# Reshaping an antibody interface against a DUF4279 protein

A glutamate on a target loop lay within reach of both antibody chains, in a site that also took in a helix edge, a strand tryptophan and several basic residues. The target was a bacterial DUF4279 domain-containing protein, possibly just one domain of it. All structures and binding outcomes here were computed predictions, not experimental measurements.

Target sequence: MGTVSETSVGLRFFGDDLNPDEITIKLGCEATIGVQKGGTWLTAKGATKIARTGSWRRHTPRLSPGDLDRQIELLLSQMSDDLGIWNDLTSRFQADIFTGLFLKDQNEGISLSPLTLVAIGSRGLKLDLDIYSSERE

Starting antibody Fv: VH: EVQLEESGPELVKPGASVKISCKASGYTFTSHSINWLRQKPGQGLEWIGWVLNGATNYNEKFKDKATLTADTSSSIVYMHLSSLTSDDNAVYFCTRFDLNQGLDYWGEGTLLTVSS VL: DILMTQTPLSLPVSLGDQASISCRSSQSLLVDDEILFLEWYLQKPGQSPTLLIYKASNRFSGVPDRFSGSGSGTDFTLKISRVEAEDLGVYYCFQSLNYPYTFGAGTKLEVK

The two are predicted to dock like this:
């Protein structure tokens, strides 16, 4: 059994009353995508997307071979470690660590350390796993 | 019209400190971070960090050199550079970061000369 | 850190020529399979940089359509279809996906 070929990790906050600037200021980390409800952003192809709710999202570069512990540590290390701030935000907004697992072979695996699991849980974050049996098209 | 007005050139002695300002106008000041960059003579651009209201983020290379602050009542961002040496000779730019478009508006640059 | 490598470092042209500048990132700048966190800037002699292209291929307001950007993942190209005198200067690619934010070393576009 081999390690998952490629992983992506992001932090996401959603809410109709979410102001991305509040999240940036409280966490000390700028979003990669931040928009209020009804706001817009552009894709690489120039398509306009309209936000159905407010969001603040921060991504990390994809990693091959995959390593969720490393990517989650990188992501959270760029932000406040004050659990009071985290619990305030995660009680007001929907929040998750969003992961993409891109499998090359039929049977690939990945592990999360106890330290990573505590870091996610202590912040009130969900872990969302989006698993692909082949490269995304 | 978005404008960023930097303070004028600085000539300082080694070991001194300097505080460079960037006055923003033409937009809601707290809606965008102000980023600072360094360009040494004849060289490229280096990212120093950003400030948004009371929050900051720094390039590790500059953590012990630069301190960024903002005065939201006056819409001015400050960069304090400490323990200056000739290695700090450069032009310093402030620029606004838009999440969709990037570094969309720039100050004219502040020339810092550290002479022995 | 994400390393940004530009080639060439110097690009002599005659006015009216097509110019092509390459930028390669050490890590993918693609997010959600659709968003490329790469920008191009022009610094004319004695001036501040100005934004040309964002999200790899979108021209900033006021940028002539002779400028075009393309790329995917780690390989990016800026093209100028017919170089004019006002296009001379140093071109920088830039990534804002991961801290520290980083620029390429620059490509100087100059007259032969």
């Amino acid at each position: 059994m081999g390690t998952v070929s490629e992983t992506s990790v992001g932090l996401r906050f959603f809410g109709d009353d979410l102001n991305p600037d509040e999240i940036t200021i409280k966490l000390g980390c700028e979003a990669t995508i931040g928009v209020q409800k009804g706001g817009t952003w552009l894709t690489a192809k120039g398509a306009t997307k309209i936000a159905r709710t407010g969001s603040w999202r921060r991504h990390t570069p994809r990693l091959s071979p995959g390593d969720l512990d490393r990517q989650i540590e990188l992501l959270l290390s760029q932000m406040s470690d004050d659990l009071g701030i985290w619990n305030d935000l995660t009680s007001r907004f929907q929040a998750d660590i969003f992961t993409g697992l891109f499998l090359k072979d039929q049977n690939e695996g990945i592990s999360l350390s106890p330290l990573t699991l505590v870091a996610i849980g202590s912040r009130g974050l969900k872990l969302d796993l989006d698993i692909y049996s082949s490269e995304r098209e | 019209e978005v404008q960023l007005e930097e303070s004028g050139p600085e000539l300082v002695k080694p070991g001194a400190s300097v505080k460079i300002s960037c006055k923003a106008s033409g937009y809601t000041f707290t809606s965008h971070s102000i980023n600072w960059l360094r360009q040494k003579p004849g060289q490229g651009l280096e990212w120093i960090g950003w400030v948004l209201n009371g929050a900051t983020n720094y390039n590790e290379k500059f953590k012990d050199k630069a301190t960024l602050t903002a005065d939201t009542s006056s819409s001015i961002v400050y960069m304090h550079l400490s323990s200056l040496t000739s290695d700090d000779n450069a032009v310093y730019f402030c620029t606004r970061f838009d999440l969709n478009q990037g570094l969309d508006y720039w100050g004219e640059g502040t020339l810092l000369t550290v002479s022995s | 850190d994400i390393l940004m490598t530009q080639t060439p470092l110097s690009l002599p042209v005659s006015l009216g020529d097509q110019a092509s500048i390459s930028c390669r990132s050490s890590q993918s700048l693609l997010v959600d399979d659709e968003i490329l966190f790469l920008e191009w800037y022009l610094q004319k002699p004695g001036q501040s940089p100005t934004l040309l292209i964002y999200k790899a291929s979108n021209r900033f307001s006021g940028v002539p359509d002779r400028f075009s950007g393309s790329g995917s993942g780690t390989d990016f190209t800026l093209k100028i279809s017919r170089v004019e005198a006002e296009d001379l200067g140093v071109y920088y690619c830039f990534q804002s996906l991961n801290y520290p934010y980083t620029f390429g070393a620059g490509t100087k576009l100059e007259v032969k």

HC and LC denote the antibody's heavy and light chains, each numbered sequentially. Every trial was compared with the template, the best design up to that point.

## Trial 1: HC Leu52Ile + HC Phe97Glu + LC Asp32Asn + LC Tyr99Lys

This combination ranked far lower than the starting template, with no reliable pose. In the template, HC Leu52 lay against target Thr24 and Ile25, HC Phe97 rested on target Glu30, and LC Asp32 paired with target Arg57. LC Tyr99 hydrogen-bonded to the backbone of target Glu30 and leaned on Arg58 and Gln78. Putting acid beside Glu30 and lysine beside Arg58 may have caused repulsion, though no mutation was isolated.

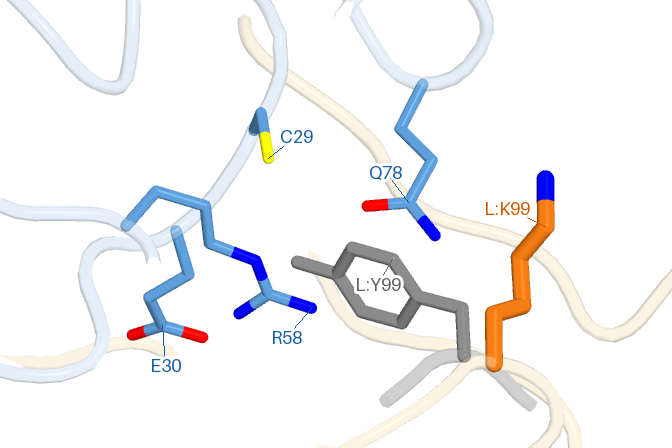
LC Tyr99Lys, overlaid on the template pose, near target Glu30, Arg58 and Gln78, with the old side chain gray, the new one orange and target residues blue. These views use one predicted model apiece and draw its polar contacts as dashes; the description keeps to bonds found in a majority of the models.

## Trial 2: LC Leu97Val + LC Tyr99Gln

The modelled interface deteriorated sharply, and the antibody could not be placed with confidence. LC Leu97 had touched target Pro61 and made a backbone hydrogen bond to Arg58. Valine could in principle keep that bond but has less reach, while glutamine lacks the broad ring of LC Tyr99. Either could have loosened CDR-L3.

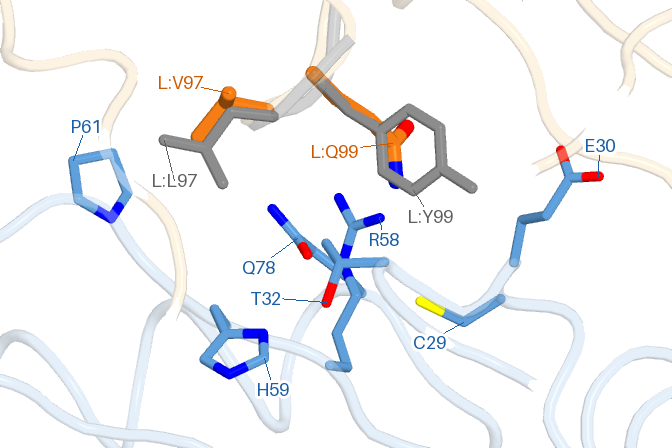
LC Leu97Val + LC Tyr99Gln, overlaid on the template pose, near target Glu30, Arg58, Pro61 and Gln78.

## Trial 3: HC Thr30Ile + HC Leu52Thr

The pair was predicted to diminish binding. HC position 30 only grazed target Asp21 with either side chain. The shorter HC Thr52 gave up target Thr24 and scarcely reached Ile25. HC Trp50 also lost target Thr24, and LC Leu97 lost target Pro61. Thinner coverage of the helix plausibly outweighed new CDR-L1 contacts with target Trp41 and Thr43.

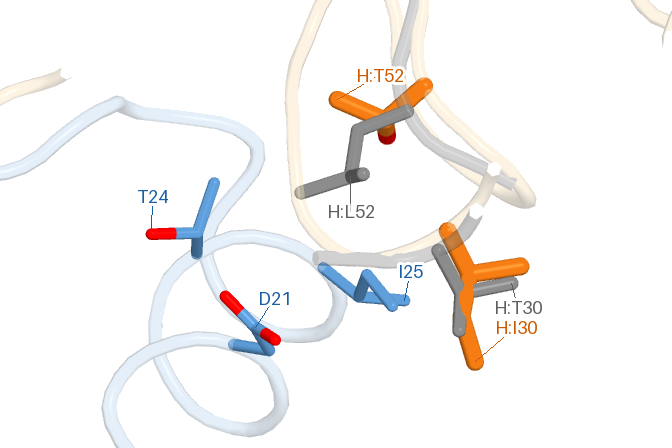
HC Thr30Ile + HC Leu52Thr beside target Asp21, Thr24 and Ile25.

## Trial 4: HC Asn57Met + LC Lys55Trp + LC Asn98Gln + LC Tyr99Leu

These mutations ranked much worse and left the pose uncertain. Methionine could not reproduce the hydrogen bond from HC Asn57 to the backbone of target Gly28, nor leucine the bond made by LC Tyr99. Tryptophan added bulk where LC Lys55 had brushed target Leu42 and Ala44, and glutamine lengthened LC Asn98, which had bonded to target Gln78. The cost could not be apportioned.

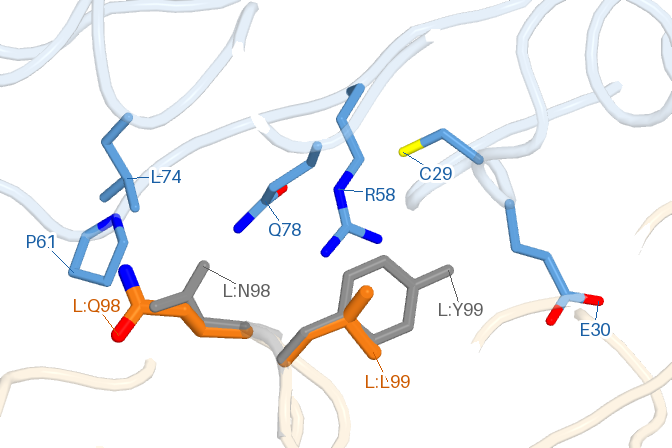
LC Asn98Gln + LC Tyr99Leu, overlaid on the template pose, near target Glu30, Arg58, Pro61 and Gln78.

## Trial 5: HC Leu52Met + HC Leu99Tyr + LC Leu36Ile + LC Asn98Arg

The set was predicted to be severely damaging, and no dependable pose emerged. HC Leu99 had fitted against target Glu30, Ala31 and Gly34, where tyrosine may have been too large. The other mutations altered HC Leu52 on the target helix, LC Leu36 against target Ala44, and LC Asn98 by target Pro61 and Gln78. Any could have contributed.

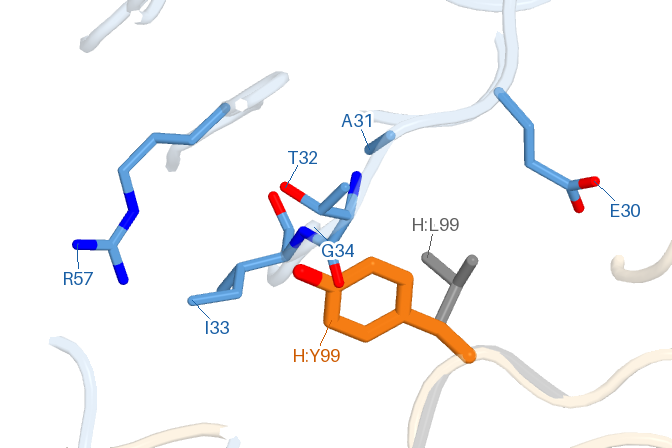
HC Leu99Tyr, overlaid on the template pose, near target Glu30, Ala31 and Gly34.

## Trial 6: HC Ser33Tyr + LC Asn58Ser

This variant ranked far lower, without a convincing pose. LC Asn58 had only skimmed target Thr43 and Gly46, whereas HC Ser33 hydrogen-bonded to target Glu30. Crowding by a large ring in the serine's place seemed the likelier explanation.

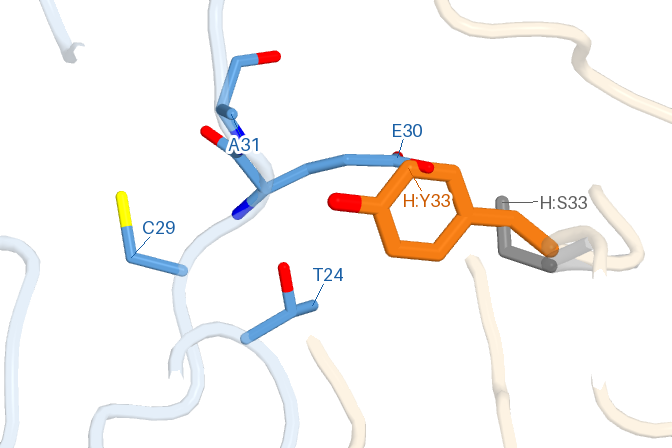
HC Ser33Tyr, overlaid on the template pose, near target Thr24, Cys29, Glu30 and Ala31.

## Trial 7: HC Ser33Leu + HC Leu52Thr

Predicted binding diminished greatly, and the pose was again unresolved. HC Thr52 had allowed a pose in trial 3, so suspicion fell on HC Leu33, a bulkier, nonpolar neighbor for the carboxylate of target Glu30. The starting design remained the template.

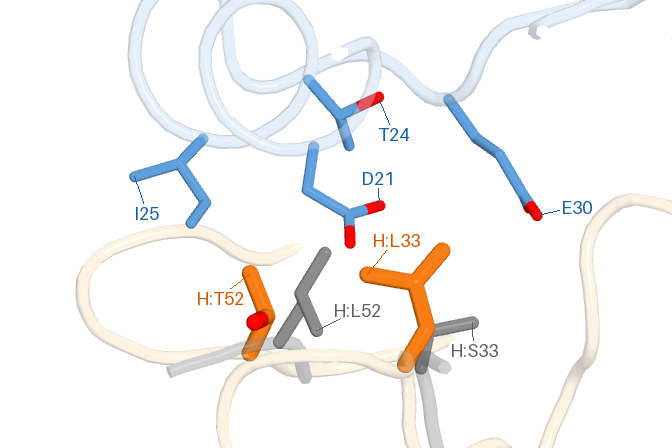
HC Ser33Leu + HC Leu52Thr near target Asp21, Thr24, Ile25 and Glu30.

## Trial 8: LC Asp32Gly + LC Asn98Gln

The modelled interface improved, and this variant became the template. Glycine gave up the salt bridge from LC Asp32 to target Arg57. LC Gln98 stayed against target Pro61 but lacked the asparagine's hydrogen bond to Gln78. LC Ile35 gained contact with target Trp41, perhaps because glycine let CDR-L1 settle differently. With polar bonds lost, the contacts did not readily explain the gain.

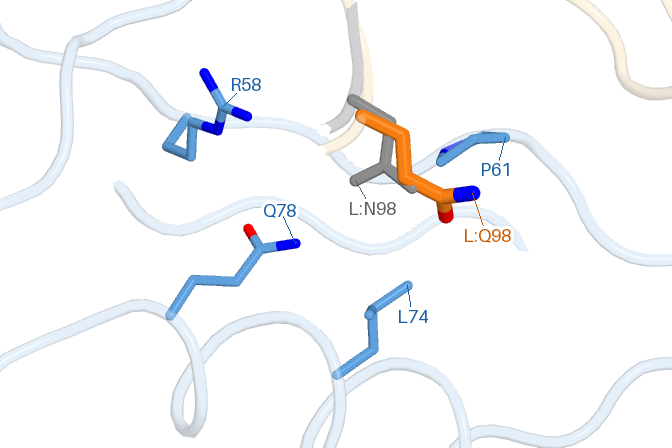
LC Asn98Gln beside target Arg58, Pro61, Leu74 and Gln78.

## Trial 9: HC Leu52Lys + LC Ser57Ala

Together these were predicted to be advantageous, and both were carried forward. HC Lys52 traded the leucine's hydrophobic contacts for packing and a salt bridge with target Asp21. Lysine's long, flexible chain suits a charge at the edge of a hydrophobic patch. That pairing may have outweighed two lost hydrogen bonds, from LC Ser57 to the backbone of target Ala44 and from HC Ser33 to target Glu30.

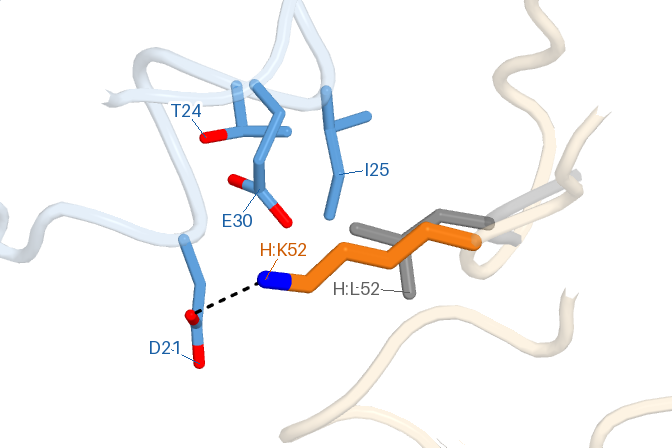
HC Leu52Lys beside target Asp21, Thr24, Ile25 and Glu30.

## Trial 10: HC Lys52Arg + LC Phe37Glu

The variant ranked worse than the new template. HC Arg52 kept the salt bridge to target Asp21 and added one to Glu30, and HC Ser33 recovered its hydrogen bond. LC Glu37 touched target Thr32 as phenylalanine had, while HC Leu99 lost target Gly34. Partly burying an unpaired carboxylate may have been costly, but the two mutations were not tested apart.

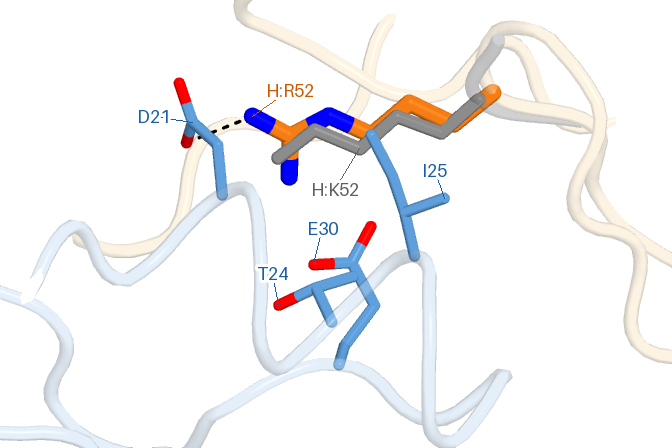
HC Lys52Arg beside target Asp21, Thr24, Ile25 and Glu30.

## Trial 11: HC Asn100Glu + LC Gly32Asp + LC Phe37Arg + LC Ala56Gly

This set was predicted to boost binding and became the template. HC Asn100 had been only loosely in touch with the target, whereas the longer glutamate lay against target Trp41 and hydrogen-bonded to the Leu42 backbone. The restored LC Asp32 now bonded to target His59. LC Arg37 kept the contact with target Thr32, and LC position 56 made no lasting contact in either form.

LC Glu34 also reached target Trp41, and LC Lys55 took over from LC Tyr54 against target Leu42, adding a hydrogen bond to its backbone. A closer fit along this strand was a plausible shared cause.

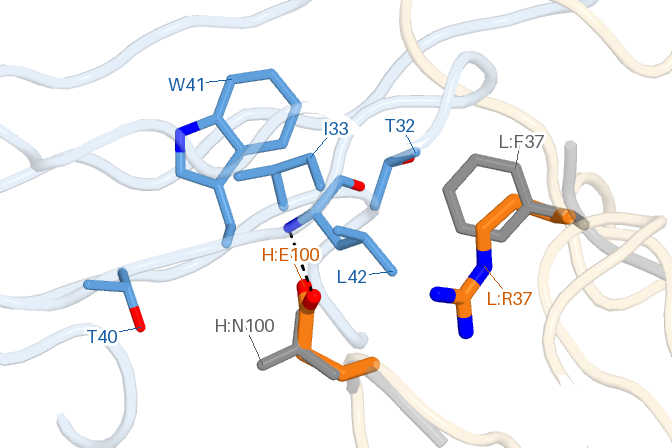
HC Asn100Glu + LC Phe37Arg near target Thr32, Trp41 and Leu42.

## Trial 12: HC Ser33Asn + LC Asp32Asn + LC Glu34Met + LC Leu97Glu

The modelled interface deteriorated substantially. LC Glu34 had touched target Trp41, formed a salt bridge with Lys49 and bonded backbone to backbone with Ala44; methionine merely brushed Ala44. LC Asn32 lost target His59, and LC Lys55 lost its packing against target Leu42.

In return, HC Asn33 hydrogen-bonded to target Glu30, LC Glu97 kept target Pro61 and made a backbone bond to Arg58, and LC Arg37 bonded to the backbone of target Ala31 and Thr32. These gains apparently could not offset the CDR-L1 losses.

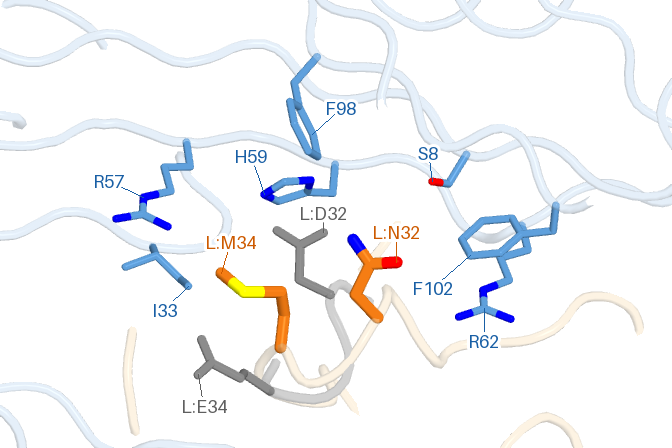
LC Asp32Asn + LC Glu34Met, with target residues including Ile33, Arg57, His59 and Arg62.

## Trial 13: LC Val31Glu + LC Tyr99Phe

This pair ranked far lower. LC Phe99 kept the ring contacts with target Arg58 and Gln78 and added Cys29, but without a hydroxyl it lost the bond to the Glu30 backbone. LC Glu31 touched target His59 as valine had, while LC Asp32 lost its bond to that histidine. The missing hydroxyl was a likely contributor, consistent with every earlier replacement of LC Tyr99, though none was tested alone.

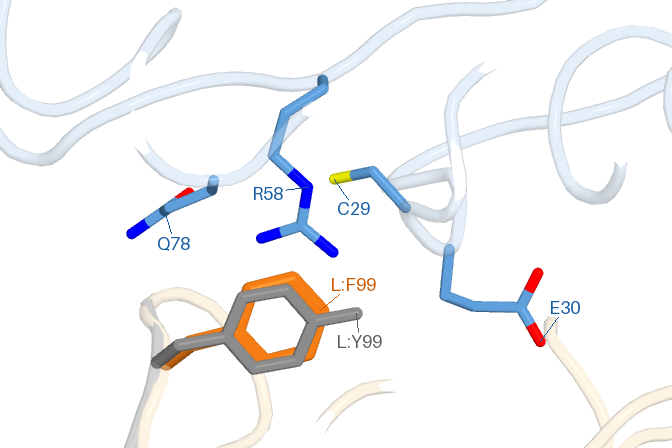
LC Tyr99Phe beside target Cys29, Glu30, Arg58 and Gln78.

## Trial 14: LC Asp32Glu + LC Asp33Glu

Lengthening both acids was predicted to be tolerated, with about the same rank, and the template stood. LC Glu32 kept the bond to target His59, packed against it and formed a salt bridge with Arg57. LC Glu33 lost the aspartate's salt bridge to target Arg62. The gain and loss may have cancelled.

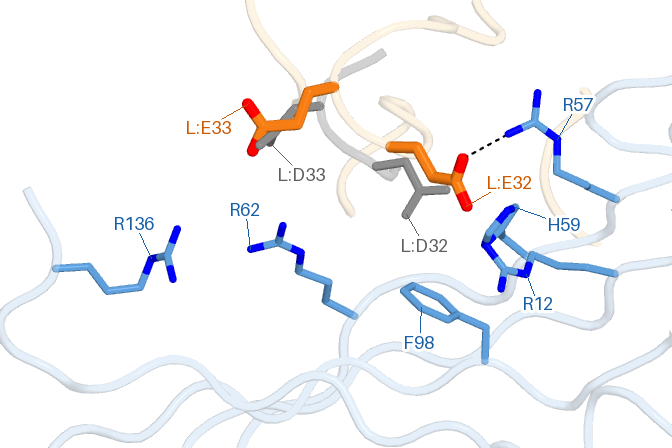
LC Asp32Glu + LC Asp33Glu near target Arg57, His59 and Arg62.

## The resulting design

The best design came from trial 11 and ranked far better than the start, with a confidently predicted interface. It carried HC Leu52Lys + HC Asn100Glu + LC Phe37Arg + LC Ala56Gly + LC Ser57Ala + LC Asn98Gln.

Final antibody Fv: VH: EVQLEESGPELVKPGASVKISCKASGYTFTSHSINWLRQKPGQGLEWIGWVKNGATNYNEKFKDKATLTADTSSSIVYMHLSSLTSDDNAVYFCTRFDLEQGLDYWGEGTLLTVSS VL: DILMTQTPLSLPVSLGDQASISCRSSQSLLVDDEILRLEWYLQKPGQSPTLLIYKGANRFSGVPDRFSGSGSGTDFTLKISRVEAEDLGVYYCFQSLQYPYTFGAGTKLEVK

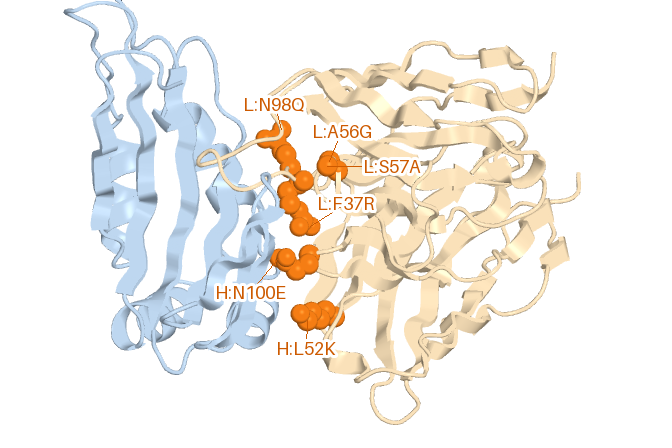
The final complex, with the target pale blue, the binder pale orange and side chains differing from the start as orange spheres.

## What the predictions favored against this target

Around target Glu30, the predictions favored tyrosine at LC 99, offering both a ring and a backbone-binding hydroxyl, alongside hydrophobic packing from HC Trp50, Phe97 and Leu99 and a small serine at HC 33. HC Asn57 bonded to the backbone of nearby target Gly28, and lysine at HC 52 suited target Asp21.

Target Trp41 and Leu42 were best met by long side chains that could pack and hydrogen-bond, as HC Glu100 and LC Lys55 did. Acids at LC 33 and 34 matched target Arg62 and Lys49, while LC 32 was more permissive. LC Leu97 and Gln98 covered target Pro61.

Since mutations always came in groups, the cautions remained inferences. The predictions argued against replacing LC Tyr99, enlarging HC Ser33, shortening HC 52 to threonine, removing the LC Glu34 charge or placing an acid at LC 37. Extra salt bridges alone did not ensure a higher rank.